Engineer: The target is a c-type cytochrome from an unclassified Neptuniibacter, possibly just one domain of it. The site spans several helices and a long loop, and the binder is an 80-residue helical minibinder.

Target sequence: MTKKELLLLIGLTGLAFAEFYYMKDFSVSLYGPPNISKGELAFNVNCAACHGEKGLGDGIMSKAIAIKPDNIYQELTDPFSFKAELINSVLDGDISQDGVMPAFRGALTVEQINDIFGYIVHINEAES

Starting binder: SEEERIRGQMKGLKEVAEKNPNLLLQVLRVLEALARKTRAQGNEELLQEVKELVQELVEEFPEIVEGSESMKKVVREVLA

The two are predicted to dock like this:
Amino acid sequence: MTKKELLLLIGLTGLAFAEFYYMKDFSVSLYGPPNISKGELAFNVNCAACHGEKGLGDGIMSKAIAIKPDNIYQELTDPFSFKAELINSVLDGDISQDGVMPAFRGALTVEQINDIFGYIVHINEAES
Amino acid sequence: SEEERIRGQMKGLKEVAEKNPNLLLQVLRVLEALARKTRAQGNEELLQEVKELVQELVEEFPEIVEGSESMKKVVREVLA
């Protein structure tokens, strides 16, 4: 790879990071600030049995479903993830390949899922 | 195989519901996901097995299911 080709690659990588940063911030701005207390209640009722009390994929039902549920906190903090896509995955569920995640469309609103996600971040970033 | 995996999941889910009736709604939601999966795969035999398990759980816990609009909705979605 020539020096000019390497410099172009570095420049394009930098532009891709700037684009991802902008779109990631915009995606978060589409939703209001989460209500942590409402998020805790909704999370414990709807998610914790499978995803664990902190959303890390270690819930008591994980043995029964024979698949480790996703670590939601890791997904929420993934620099390449978008909040809108994560909300949609909760609404639509996942039955592809090994997936058995239920669809919550009609059972949870976007606002409730936003609150759930806020709670998960809060509990994992709370002082240990 | 995938069919053996799904049947194993059904057995585990049945055991969870019978030992933990407070988790029945979550068990039913996973069974609904399995019904959608088997329906999309065109596996009519396995889909019928999922429906039969849901009916069995409803008959085992009739007062719990009848008292929950969420559970009744999920059951209708599975059996549709």

How do they meet?

Analyst: Every structure and binding outcome here is computed rather than measured. On binder helix 1, R5 forms a salt bridge with target D98, and Q9 meets target I65. Binder helix 2 runs from target V45 to the loop carrying target I95, V100, P102 and F104.

Engineer: The first variant makes two binder swaps, V16F and N20H. V16 grazes target M61 and A64, while loop residue N20 has no stable contact. Would this count as affinity maturation?

Analyst: Yes, predicted affinity rises greatly, and this becomes the working design, the baseline for comparison. F16 packs against target I60, M61 and A64, while H20 finds no steady partner. The ring probably covers a hydrophobic patch that valine hardly reaches, though neither swap is tested alone.

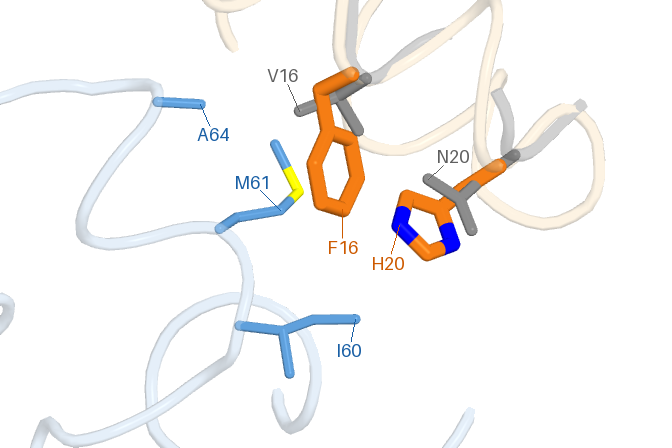
V16F and N20H with target I60, M61 and A64, showing old side chains in gray, new ones in orange and target residues in blue. Only one of the repeated predictions is pictured each time, with dashes for its possible hydrogen bonds; the description keeps to bonds found in a majority of the models.

Engineer: Q9 rests on target I65 and hydrogen-bonds to its backbone. Does Q9I raise, lower or preserve binding?

Analyst: It roughly preserves predicted binding, so Q9 stays. Isoleucine lies against target I65 and I67, with a few contacts shifting elsewhere. Added nonpolar contact may offset the lost hydrogen bond.

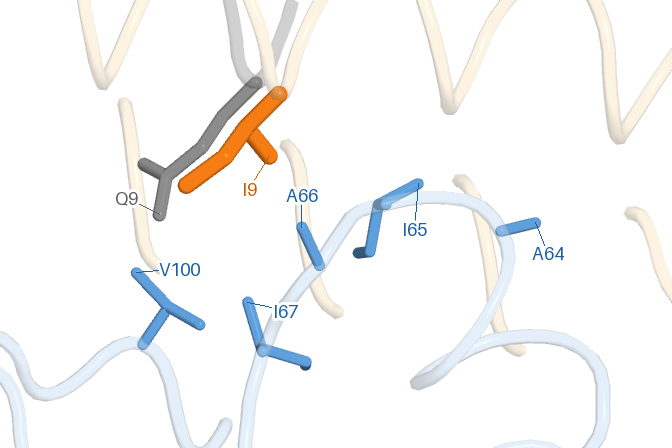
Q9I with target A64, I65, I67 and V100.

Engineer: Take K37N with K73L. K37, on helix 2, leans on target I95 and hydrogen-bonds to the backbone of target Q97 and G99. K73, on helix 5, skims target G106. Is this variant predicted to be the better binder?

Analyst: No, predicted worse. N37 keeps target I95 but loses both bonds, L73 has no steady contact, and binder L34 slips off target V100. Asparagine is probably too short to reach that backbone, although K73L may contribute.

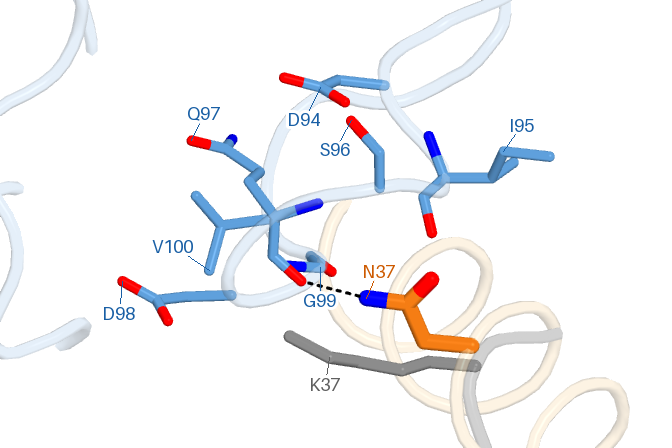
K37N with target I95, Q97, G99 and V100.

Engineer: Q9A and F16W replace the helix 1 residues resting on target I65 and on target I60, M61 and A64. Would they mature affinity?

Analyst: No, they sharply erode predicted affinity. No reliable bound arrangement emerges, so the new contacts are unknown. Tryptophan may be too bulky, and alanine cannot make glutamine's hydrogen bond, but the effects are not separable.

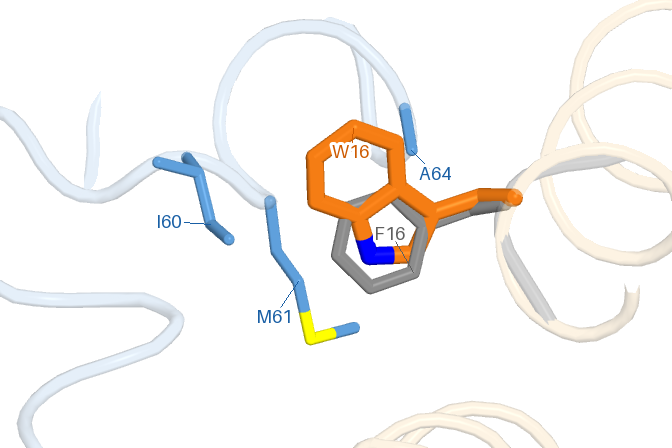
F16W laid onto the earlier design's pose, with target I60, M61 and A64.

Engineer: What do L23D and E32Q do to binding? Loop residue L23 contacts target A49 and I60, while E32, on helix 2, has no regular partner.

Analyst: They raise predicted binding, and both enter the working design. D23 keeps target A49, and Q32 brushes target A103. Binder Q26 gains a hydrogen bond to the backbone of target N44 and packing against target V45 and C47. The benefit may be indirect, through a better seated Q26, and could come from either swap.

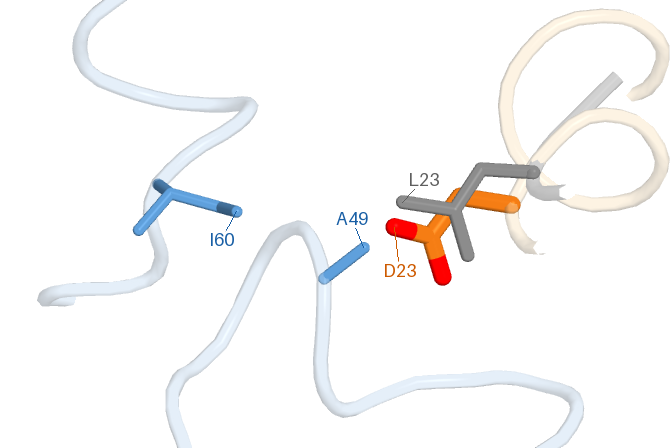
L23D with target A49 and I60.

Engineer: Q26, on helix 2, now hydrogen-bonds to the backbone of target N44, V45 and A49 and nestles along that stretch. Is Q26Y predicted to bind better?

Analyst: No, predicted far worse. Tyrosine touches target N46, A49 and M61 but makes none of those bonds, and binder D23 loses target A49. A slim amide that both donates and accepts hydrogen bonds seems to suit this backbone better than a rigid ring.

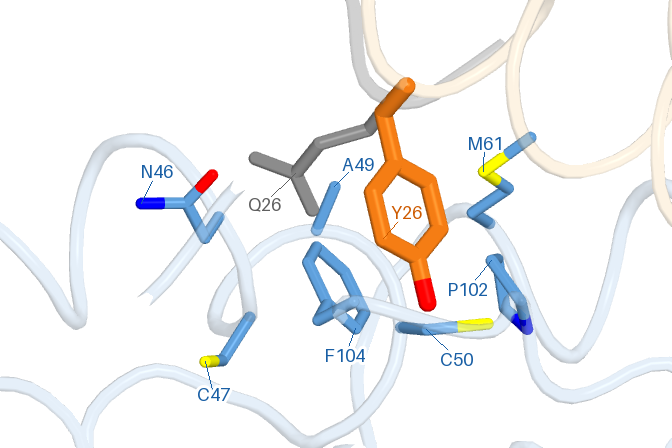
Q26Y with target N46, C47, A49 and M61.

Engineer: Would F16L with A40E be affinity-maturing? F16 covers target I60, M61 and A64, and A40, on helix 2, makes no lasting contact.

Analyst: No, predicted affinity stays flat, and neither is kept. L16 covers the same patch, E40 grazes target I95, and binder H20 reaches target I60. This suggests the patch needs hydrophobic bulk, not necessarily a ring.

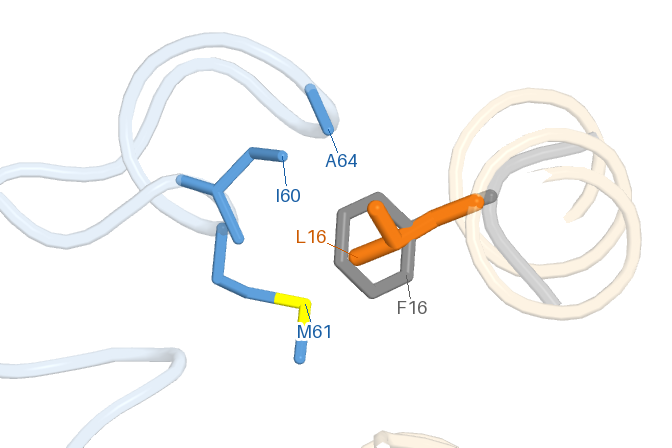
F16L with target I60, M61 and A64.

Engineer: E2, early in helix 1, only just reaches target Q97. Does E2Q raise, lower or preserve binding?

Analyst: It raises predicted binding and joins the working design. Q2 hydrogen-bonds to the backbone of target Q97. The amide offers a donor that glutamate lacks, and removing a negative charge near target D98 may also help.

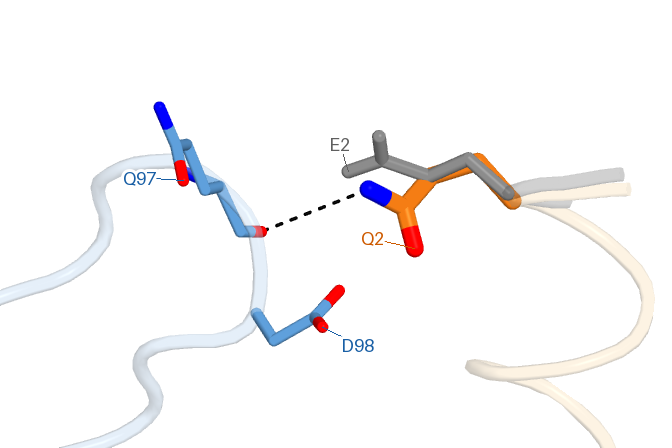
E2Q with target Q97 and D98.

Engineer: Now Q9I comes with N43D. In this design Q9 simply packs against target I65, and binder N43, in a loop, has no steady contact. Is this the better binder?

Analyst: No, predicted worse. I9 keeps target I65 and D43 stays unengaged. Amid other shifts, binder R5 trades its salt bridge to target D98 for a backbone bond, and binder R36 loses its bond to target D92. Since Q9I was neutral earlier, either N43D or the changed background may matter.

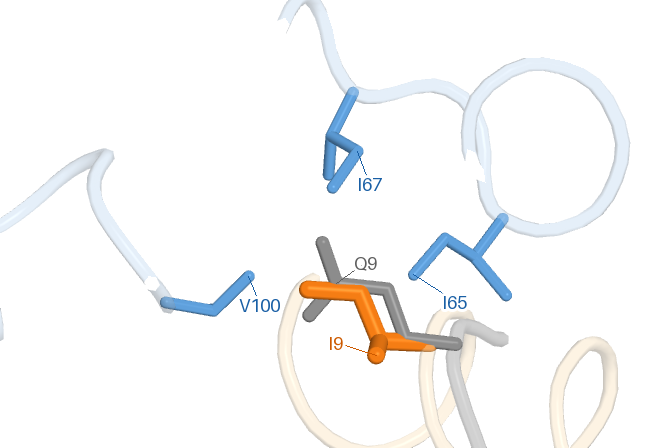
Q9I with target I65, I67 and V100.

Engineer: Consider Q2Y with R29A. Q2 bonds to the backbone of target Q97, and R29, on helix 2, lies against target P102 and F104. Does affinity mature?

Analyst: No, modelled affinity erodes. Y2 merely brushes target Q97, and A29 retains only target P102. Losing either the hydrogen bond or arginine's long reach to the aromatic ring could explain it.

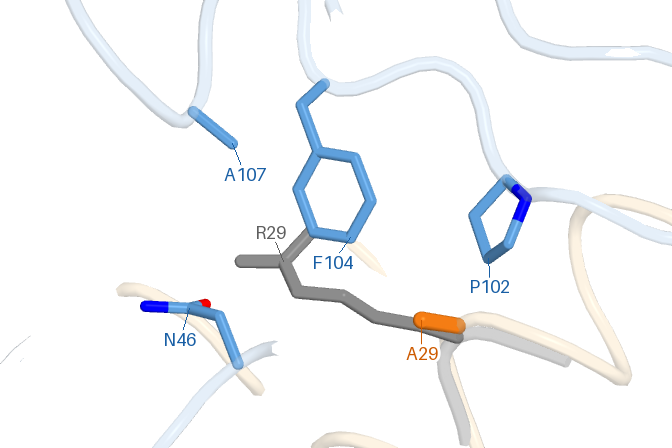
R29A with target N46, P102, F104 and A107.

Engineer: Binder E45, on helix 3, has no consistent target contact. Which way does E45K move binding?

Analyst: Predicted binding is about the same, so E45 stays. Lysine finds no partner either, though binder Q9 regains its backbone bond to target I65. The charge reversal is probably too distant to matter.

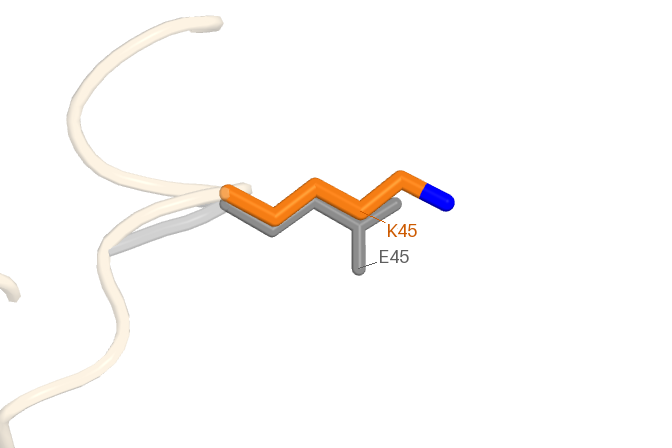
E45K, with no target residue close enough to draw.

Engineer: V27R and K37F both fall on helix 2. V27 grazes target M61, while K37 engages target I95, Q97 and G99. Is this variant expected to bind better?

Analyst: No, predicted far worse, with no trustworthy pose to read contacts from. Phenylalanine cannot supply lysine's hydrogen bonds, and arginine may force a charge against the hydrophobic patch. Either could be responsible.

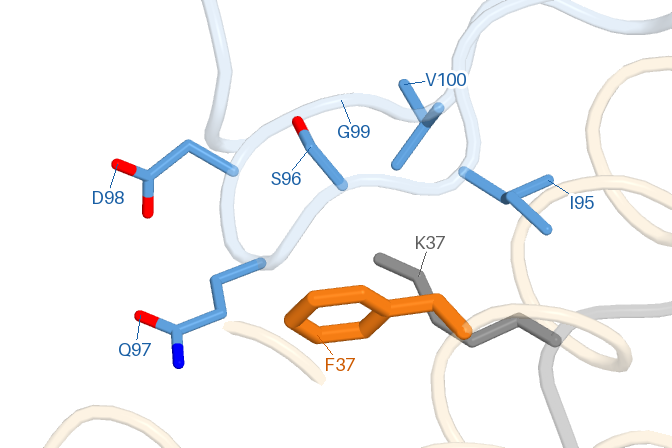
K37F with target I95, Q97, G99 and V100.

Engineer: Also on helix 2, L25 lightly touches target V45 and N46, while R36 bonds to the backbone of target D92 and rests on target I95. Would L25R with R36S mature affinity?

Analyst: No, predicted affinity falls. R25 has no stable contact, S36 scarcely reaches target I95, and binder K73 loses a backbone bond to target G106. Serine looks too short to replace arginine, though L25R may share the cost.

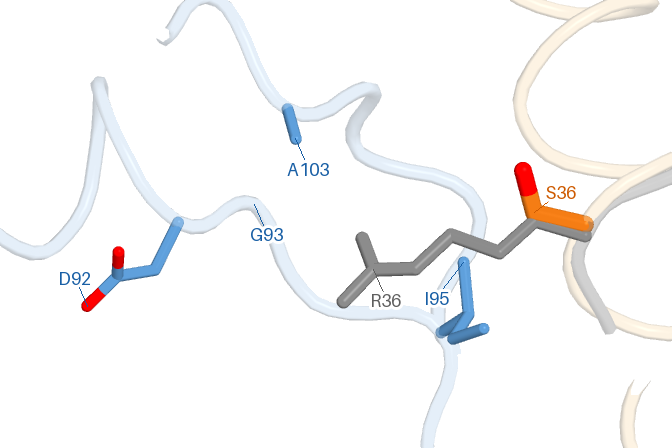
R36S with target D92, G93, I95 and A103.

Engineer: Binder Q55, on helix 3, has no regular target partner. Does Q55R raise, lower or preserve binding?

Analyst: It preserves computed binding and is not adopted. R55 is also unengaged, probably lying too far from the site, and binder H20 picks up target I60 without evident benefit.

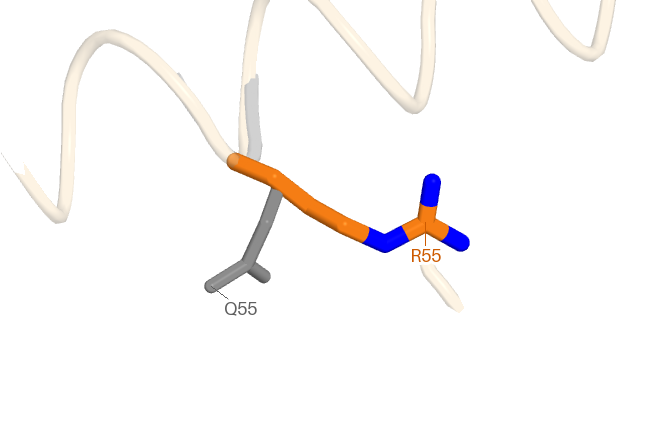
Q55R, with no target residue near enough to show.

Engineer: R5 holds the salt bridge to target D98, and L34, on helix 2, now just skims target V100. Is R5S with L34P predicted to be better?

Analyst: No, predicted much worse. Neither new residue holds a contact, and binder R36 and K37 stop packing against target I95. The salt bridge is gone and proline probably distorts helix 2, but their shares are unknown.

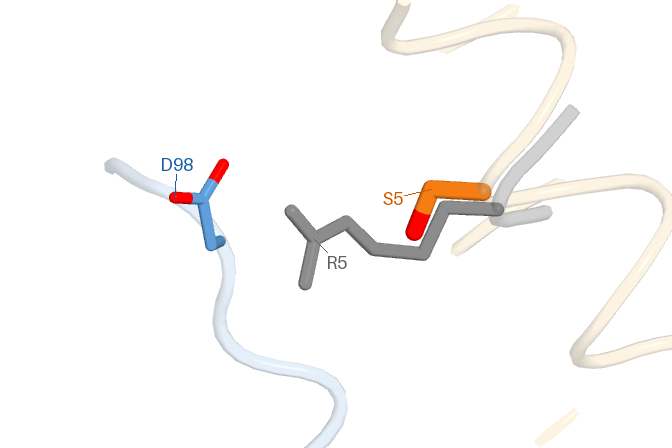
R5S with target D98.

Engineer: G12, on helix 1, brushes target A64 and I65, as L25 does target V45 and N46. Would G12Y with L25H count as maturation?

Analyst: No, predicted affinity drops steeply. Y12 bonds to the backbone of target I60 and meets target K63 and A64, while H25 grazes target V45. However, binder Q9 and L13 lose target I65, and L13 also loses target M61. Tyrosine may wedge helix 1 out of place despite its new contacts, though it is not tested alone.

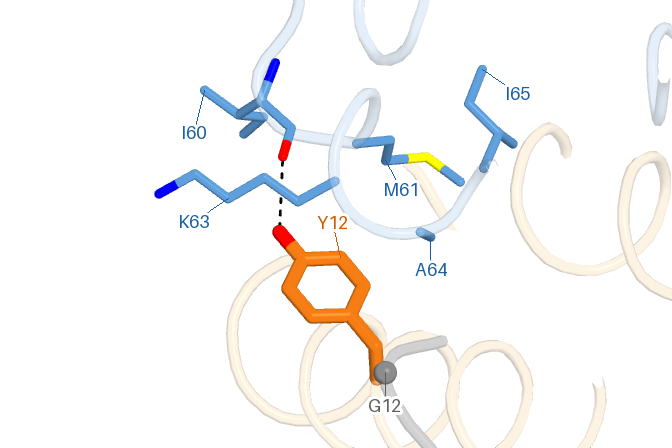
G12Y with target I60, M61, K63, A64 and I65.

Engineer: With Q9 resting against target I65, what does Q9V do to binding?

Analyst: It lowers predicted binding. Valine keeps that contact, but binder A33 loses target V100, and binder R36 loses target D92 and I95. The local contacts do not explain this; the shorter side chain may shift how the binder sits.

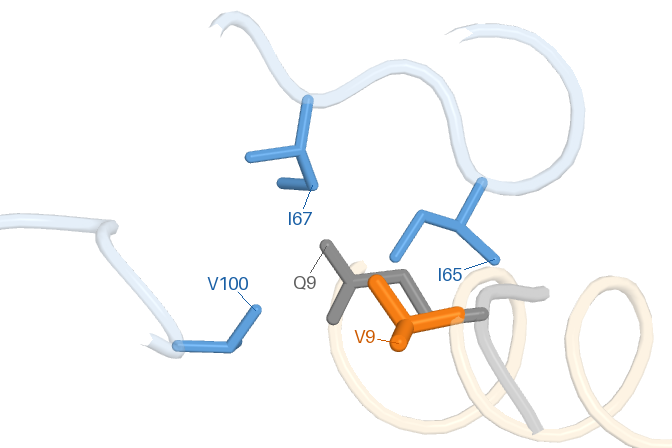
Q9V with target I65, I67 and V100.

Engineer: E4, on helix 1, makes no steady target contact. Is the E4D variant the better binder?

Analyst: No, predicted comparable, so E4 stays. Aspartate keeps the charge and also lacks a partner, which likely leaves the interface undisturbed.

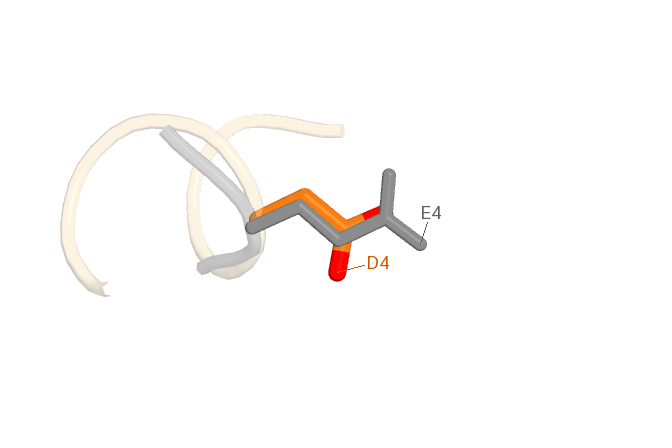
E4D, with no target residue close enough to draw.

Engineer: Q2 bonds to the backbone of target Q97, and F16 sits on target I60, M61 and A64. Would Q2F with F16K mature affinity?

Analyst: No, predicted affinity erodes severely, and the binder has no dependable placement. Plausibly, lysine puts a charge on a nonpolar patch while phenylalanine removes a hydrogen bond, but neither effect is isolated.

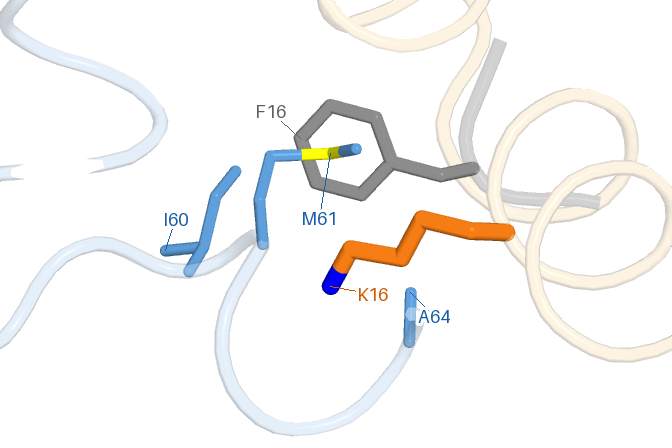
F16K with target I60, M61 and A64.

Engineer: Which design comes out best overall?

Analyst: The one carrying E2Q, V16F, N20H, L23D and E32Q. It is predicted to bind far better than the start, with a confidently modelled interface.

Final binder: SQEERIRGQMKGLKEFAEKHPNDLLQVLRVLQALARKTRAQGNEELLQEVKELVQELVEEFPEIVEGSESMKKVVREVLA

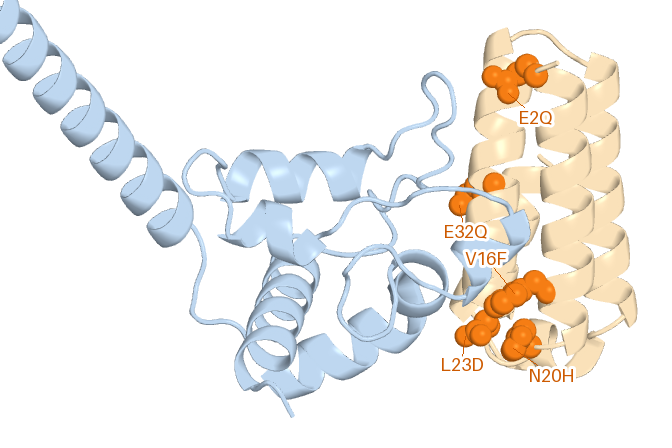
The final complex, with the target pale blue, the binder pale orange and side chains that differ from the start as orange spheres.

Engineer: What does this target want from a binder?

Analyst: The predictions favor hydrophobic cover combined with hydrogen bonds to the target's backbone. Binder position 16 suits phenylalanine, or apparently leucine, over target I60, M61 and A64. Single swaps support glutamine at binder position 2, for target Q97, and at position 26, for target N44, V45 and A49. At binder position 9, nothing tried beats glutamine.

Paired swaps suggest, less firmly, keeping the binder's D23 and Q32 together, along with its long, basic side chains: R5 for target D98, R29 for target P102 and F104, R36 for target D92 and I95, and K37 for target Q97 and G99. Binder V30 and A33 supply compact nonpolar contact with target V100.

On the binder, the predictions disfavor tyrosine at 26 and valine at 9. They also disfavor variants that shorten those basic residues or carry bulk at 12, tryptophan or lysine at 16, proline at 34, or arginine at 27 with phenylalanine at 37. The swaps away from the interface, at 4, 45 and 55, make little predicted difference.